# Editing a nanobody against an RH1 domain-containing protein

The target is an RH1 domain-containing protein from Sedentaria.

Target sequence: MASETDTLSPVDVYDIAATIGKEFEKIIDNYGPEAVTELMPKIITVLEHLEILSNNNQKENAEISELRFSIERLQADKKAKHEERMKYEKVCSSN

Starting nanobody, numbered sequentially along the chain: EVQLVESGGGVVQPGGSLRLSCVASRITLSNYFIAWYRQTPGNQRDWLATIASRLLLLYADSVKGRFTVSRDNAKNTVYLQMNSLRPEDTALYYCRDLRYDYWGQGTLVTVSS

Structure prediction before any mutation:
């Protein structure tokens, strides 16, 4: 369960993948590509799952933000209508 | 049987560009580790680049910034885009499936002025 303020973004996943890629390049340069053939599929599986989860988190955070904005607008509209009603009631009672 | 077929080689002037293709028969390339190598006469094959996934693209220092590997799953094809070509890039270029150790027959690239 990730918190709202400490979630891994898709950009973070791409940065992690780039860092891992640099380490693979060093290993391949020194020892040949056969040195990473068994490890690389496992790392790819982890990175792909992480990307999916980070995209899902980003979508959820965007939806929460949209809902919060909608609540603020509805609360502001409710307040404006209440104030308008109070003004009308004052005018009517004066007459 | 599985065969890898390279194409796109040819003659190009220094500073030019070529795009090589690697197409596999009887298997889907989307989940394969495809690497590009090149060989000059009398030398071992040099590793150039590997595409392991869209998240992991690996390059030898000698070609980083000039060569780009990519994959088109719809065409079952892996590409090597070669830019800023130099006479030293003249070689026979191979694609290789690293998981099952399949090699293509190669495509010749000649860079000459």

All structures here are computed rather than measured, so every effect on binding is a prediction.

## Leu56Gly

What happens when Leu56, in the nanobody's CDR2, becomes glycine? The leucine rests against the target's Phe24, Ile44 and Leu47.

The edit is predicted to be severely damaging, and the starting sequence remains the working design. The mutant cannot be placed reliably on the target. Glycine has no side chain, so it probably leaves this hydrophobic patch uncovered while also loosening the loop.

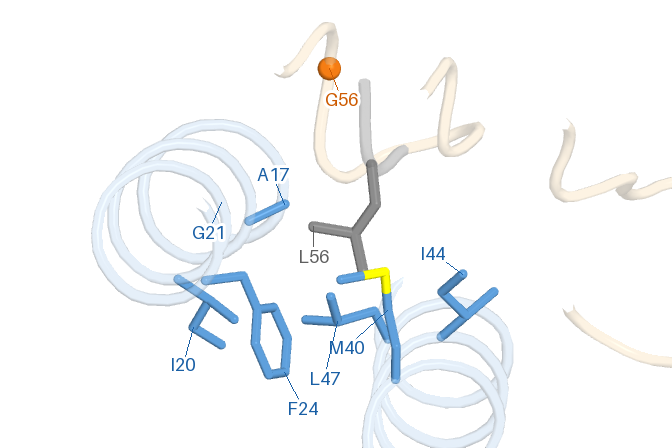
Leu56Gly near target Phe24, Ile44 and Leu47, with the old side chain gray, the new residue orange and target residues blue. Here and below, any dashes link polar atoms that lie close in one sampled model; the text counts only contacts that most of the models share.

## Ala52Ile and Tyr59Trp

How do two larger CDR2 residues fare together? Ala52 touches target Met40, and Tyr59 makes a backbone hydrogen bond to target Glu25.

The mutant underperforms badly in silico and is dropped. Its position on the target is uncertain. Isoleucine may crowd the space that alanine occupies, but the tryptophan could equally be responsible.

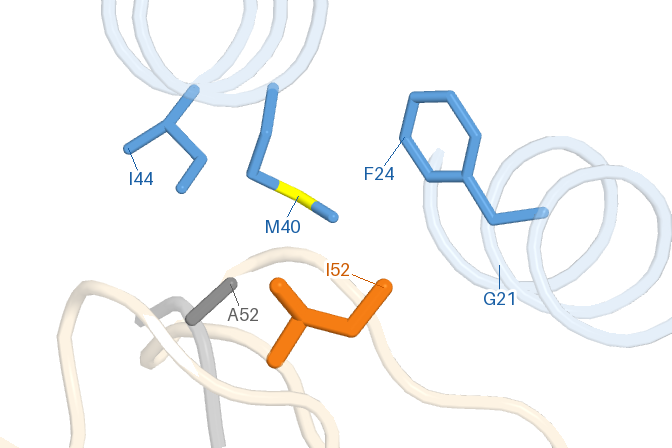
Ala52Ile beside target Phe24, Met40 and Ile44.

## Leu58Val

What does valine do in place of CDR2's Leu58, which lies across target Gly21, Phe24, Glu25 and Met40?

It is predicted to be damaging, so leucine stays. No dependable binding arrangement emerges. Valine is shorter and branches next to the backbone, so it may fail to reach the surface that leucine covers.

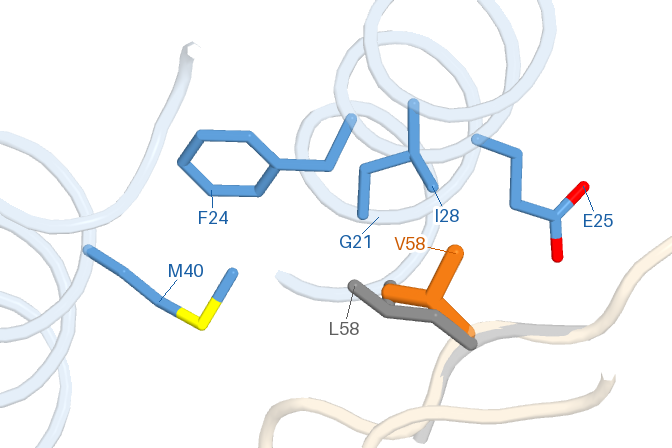
Leu58Val near target Gly21, Phe24, Glu25 and Met40.

## Tyr32Lys and Tyr100Arg

What comes of exchanging two tyrosines for positively charged residues? Neither Tyr32 in CDR1 nor Tyr100 in CDR3 touches the target consistently.

This mutant outperforms the working design in silico and replaces it. The new residues make no lasting contacts either, so contacts do not explain the gain. Positive charge might complement the acidic target from a distance, but neither edit can be credited alone.

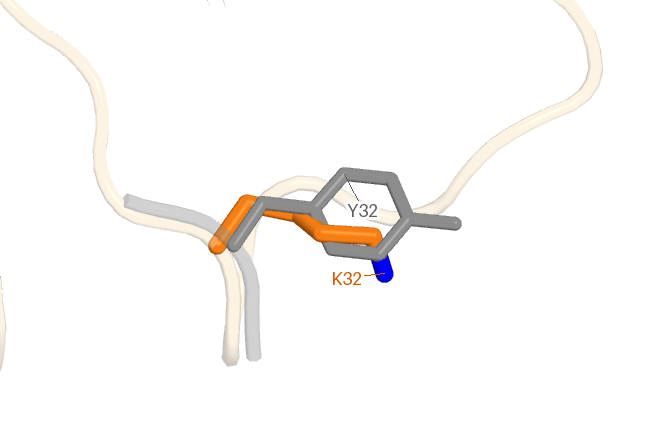
Tyr32Lys, with no target residue close enough to draw.

## Ala52Thr and Arg54Thr

How does CDR2 respond to a pair of threonines? Ala52 sits against target Met40, while Arg54 forms a salt bridge with target Glu51.

The pair is predicted to be very damaging and is discarded. The model finds no convincing placement. Threonine cannot replace arginine's charge or reach, and it adds bulk at position 52; either could account for the loss.

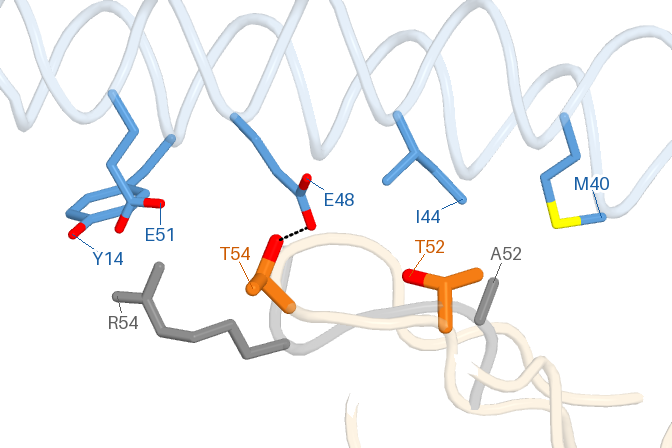
Arg54Thr and Ala52Thr near target Met40, Ile44, Glu48 and Glu51.

## Arg96Ser and Leu98Pro

What follows when CDR3 takes a serine and a proline? Arg96 makes a salt bridge with target Glu34, and Leu98 leans on target Pro33.

Both edits together are predicted to be tolerated, but without a gain they are not kept. Ser96 has no consistent partner, Pro98 grazes target Thr37, and the binder's Ala52 picks up target Ile44. The original contacts appear dispensable, at least in this combination.

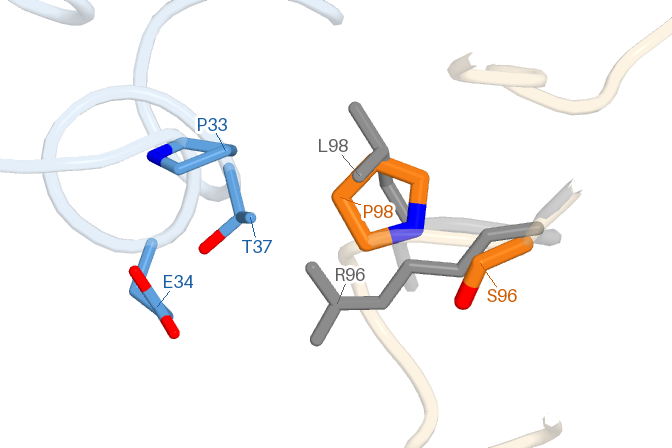
Leu98Pro and Arg96Ser near target Pro33, Glu34 and Thr37.

## Leu55Phe and Leu58Ile

What is the effect of reshaping two CDR2 leucines? Leu55 meets target Tyr14, Leu47 and Glu48, while Leu58 now covers target Gly21, Phe24 and Glu25.

The mutant underperforms in silico, and both leucines stay. Phe55 keeps the old partners and adds target Ala17. Ile58 trades target Gly21 for Ile28, and the binder's framework residue Trp47 gains target Pro33. Like valine, isoleucine branches early and may fit poorly at 58, though Phe55 could also contribute.

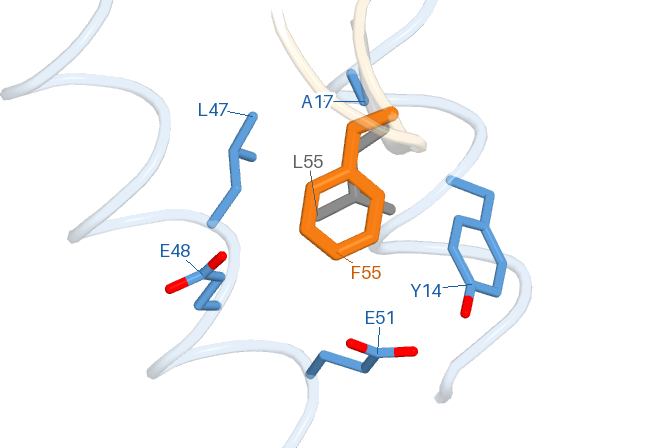
Leu55Phe among target Tyr14, Ala17, Leu47 and Glu48.

## Leu56Met

How does methionine compare with Leu56, which in the current working design touches target Phe24, Met40 and Ile44?

The exchange is predicted to be tolerated, with no clear benefit, so leucine remains. Met56 keeps target Phe24 and Ile44 and swaps Met40 for Gly21. A flexible hydrophobic chain of similar size seems to cover the patch about equally well.

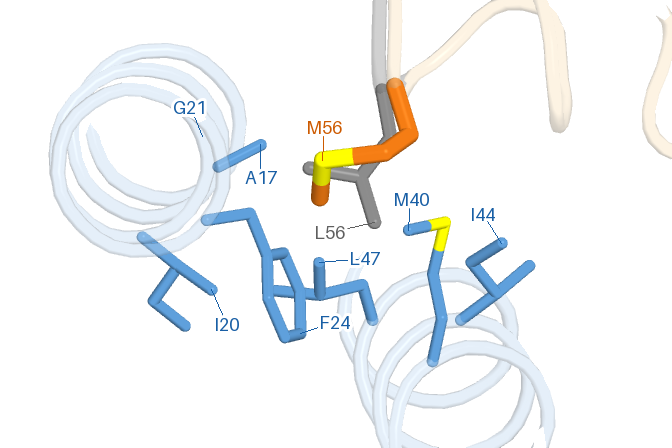
Leu56Met near target Gly21, Phe24, Met40 and Ile44.

## Leu58Phe

What does an aromatic ring do at position 58, where the binder's leucine contacts target Gly21, Phe24 and Glu25?

In silico, this mutant underperforms by a wide margin and is set aside. Phe58 retains those partners and adds target Ile28 and Met40, while binder Trp47 reaches target Pro33. More contact need not mean a better fit: the rigid ring may be too bulky to sit comfortably against the helix.

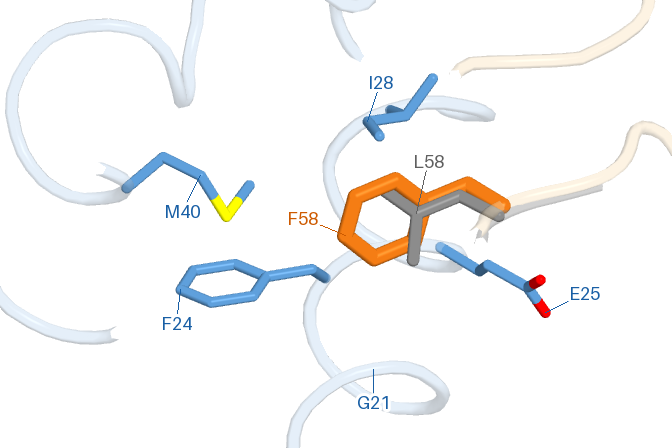
Leu58Phe near target Gly21, Phe24, Glu25, Ile28 and Met40.

## Phe33Asn

What if CDR1's Phe33 becomes the small, polar asparagine? The ring lies against target Met40, Pro41 and Ile44.

A damaging effect is predicted, and the edit is not kept. Asn33 only brushes those residues, although binder Tyr37 gains target Pro33 and binder Ala52 gains target Ile44. Asparagine probably gives up the ring's packing without supplying a hydrogen bond in return.

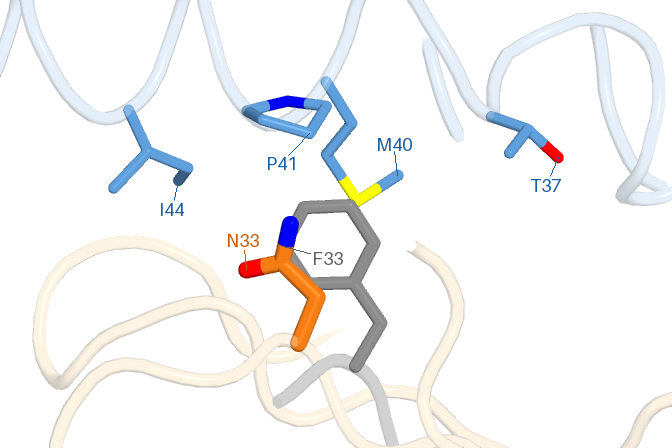
Phe33Asn beside target Met40, Pro41 and Ile44.

## Leu58Tyr

How does tyrosine fare in place of Leu58, the CDR2 residue over target Gly21, Phe24 and Glu25?

It is predicted to be highly damaging, leaving the working design unchanged. The modelled complex is too uncertain to assign contacts. Tyrosine likely shares phenylalanine's size problem and brings a hydroxyl group that also needs accommodating.

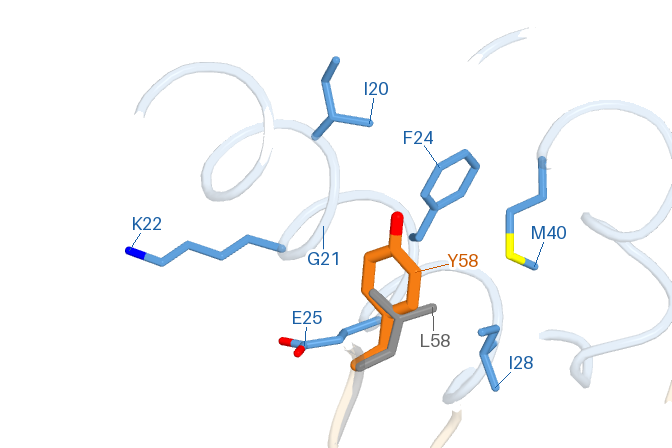
Leu58Tyr overlaid on the working design's pose, near target Gly21, Phe24 and Glu25.

## Phe33Gln

What does glutamine bring to position 33, where the binder's phenylalanine meets target Met40, Pro41 and Ile44?

The edit is predicted to be advantageous and joins the working design. Gln33 hydrogen-bonds to the backbone of target Thr37 and nestles against Thr37 and Met40. Binder Trp47 also gains target Pro33, and binder Arg99 gains target Pro41. Glutamine is one carbon longer than asparagine, which plausibly lets its amide reach the backbone while its stem still provides packing.

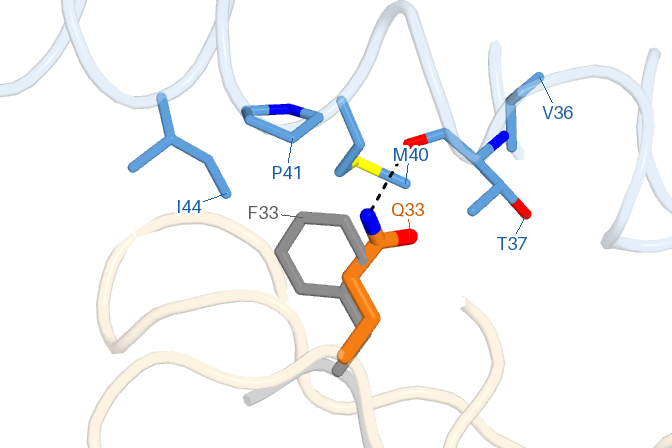
Phe33Gln near target Thr37, Met40, Pro41 and Ile44.

## Leu58Tyr with Gln33 present

How does Leu58Tyr behave now that the binder carries Gln33? Leu58 still contacts target Gly21, Phe24 and Glu25.

The mutant falls far short of the working design in silico and is rejected. The nanobody adopts a different pose, with Tyr58 against target Tyr14, Ala17, Glu48 and Glu51. That relocation suggests the original site does not readily accept tyrosine.

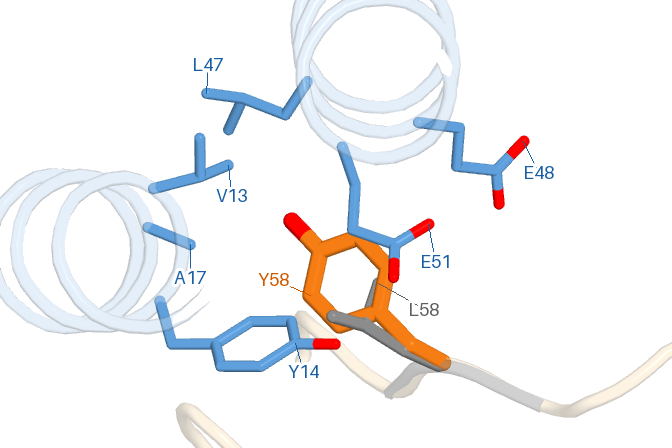
Leu58Tyr near target Tyr14, Ala17, Glu48 and Glu51, with the working design overlaid on the mutant's pose.

## Arg99Asn

What changes when CDR3's Arg99 becomes asparagine? The arginine lies along target Thr37 and Pro41 and forms a salt bridge with target Glu38.

The edit is predicted to be tolerated but offers no improvement, so arginine stays. Asn99 keeps only a glancing contact with target Thr37. The salt bridge may be worth little because water competes for exposed charges.

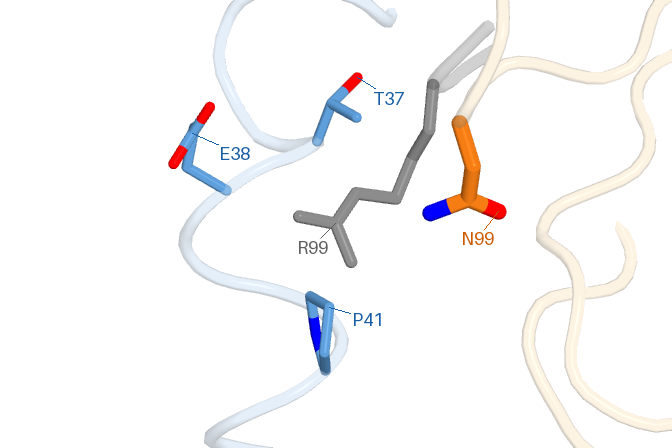
Arg99Asn beside target Thr37, Glu38 and Pro41.

## Gln33Thr

How does threonine compare with the binder's Gln33, which touches target Thr37 and Met40 and hydrogen-bonds to the Thr37 backbone?

The prediction is strongly damaging, and glutamine is retained. Thr33 loses the hydrogen bond and only skims target Met40 and Ile44. Binder Tyr37, Ala52 and Leu56 gain target Pro33, Ile44 and Ile20, respectively, without making up the loss. Like asparagine, threonine appears too short for this position.

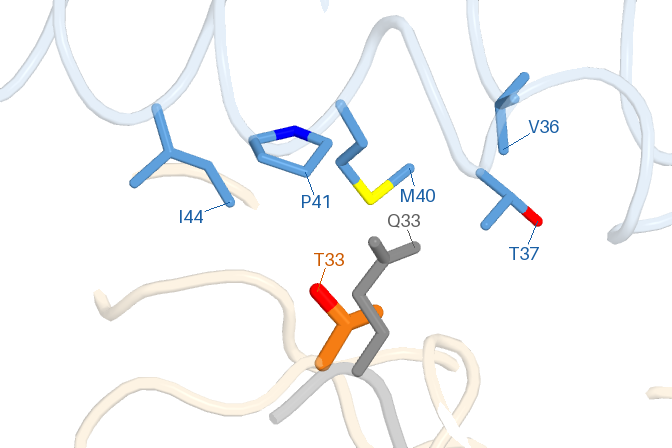
Gln33Thr near target Thr37, Met40 and Ile44.

## Leu56Met with Gln33 present

What does Leu56Met do alongside Gln33? In this background, the binder's Leu56 touches target Phe24 and Leu47.

Here the mutant outperforms in silico and becomes the working design. Met56 spreads across target Ile20, Gly21, Phe24, Met40 and Ile44. Binder Leu98 gains target Thr37, while binder Arg99 slips away from target Thr37 and Pro41. The same edit was neutral with Phe33, so Gln33 may seat the binder in a way that lets methionine fill the patch more fully.

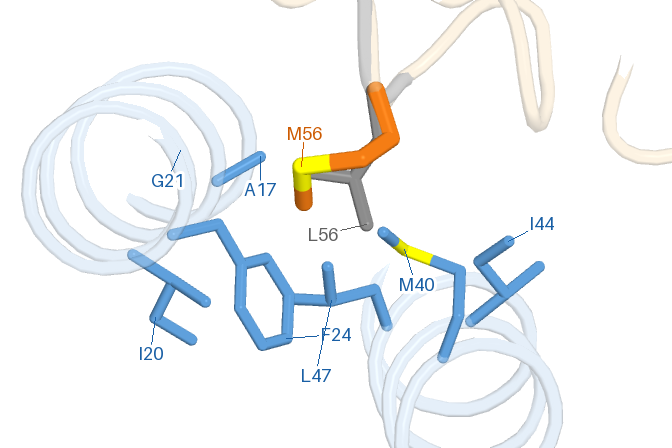
Leu56Met among target Ile20, Gly21, Phe24, Met40 and Ile44.

## Ala52Lys and Met56Tyr

What results from placing lysine and tyrosine at these CDR2 positions? Ala52 touches target Met40, and Met56 covers target Ile20, Gly21, Phe24, Met40 and Ile44.

The combination is predicted to be severely damaging and is not adopted. No trustworthy arrangement is found. Lysine may push a charge into hydrophobic surroundings, and tyrosine may overfill the patch, but their effects cannot be separated.

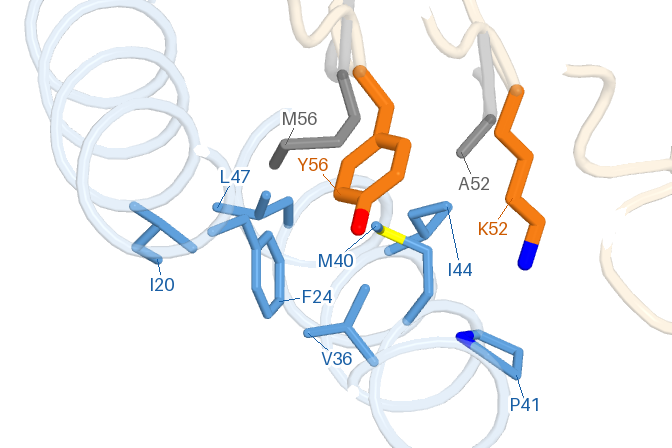
Met56Tyr and Ala52Lys overlaid on the working design's pose, near target Phe24, Met40 and Ile44.

## What does this target want from a binder?

The best design carries Tyr32Lys, Phe33Gln, Leu56Met and Tyr100Arg. It far outperforms the starting nanobody in silico, and its interface is modelled with confidence.

Final sequence: EVQLVESGGGVVQPGGSLRLSCVASRITLSNKQIAWYRQTPGNQRDWLATIASRLMLLYADSVKGRFTVSRDNAKNTVYLQMNSLRPEDTALYYCRDLRRDYWGQGTLVTVSS

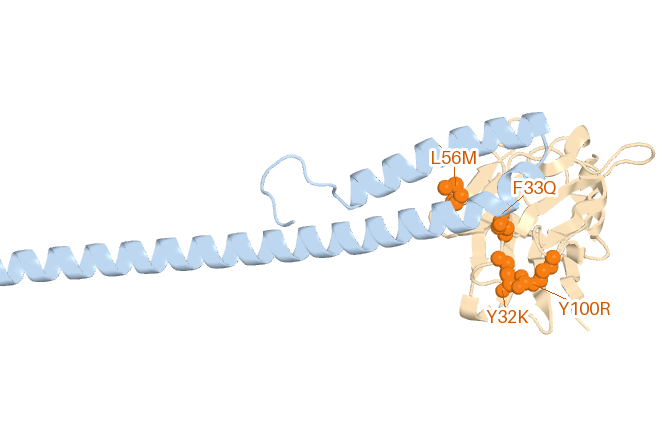
The whole final complex, with the target pale blue, the binder pale orange and side chains that differ from the start as orange spheres.

The predictions favor a CDR2 that fits closely against the target's helices around Phe24, Met40 and Ile44. Binder position 56 needs a flexible hydrophobic side chain, with methionine preferred once Gln33 is present; glycine should be avoided. Position 58 favors leucine over shorter or aromatic replacements. At position 33, glutamine does best, apparently by reaching the target's Thr37 backbone, and phenylalanine beats asparagine; short polar residues do poorly.

Keeping the binder's Ala52 small is prudent, although every enlargement came with another edit. Similar caution favors retaining Leu55, Tyr59 and Arg54, whose salt bridge reaches target Glu51. The CDR3 salt bridges to target Glu34 and Glu38 look more negotiable, and Lys32 with Arg100 is favored as a pair despite making no steady contact. Throughout, the predictions reward side chains of suitable length and shape more than added bulk.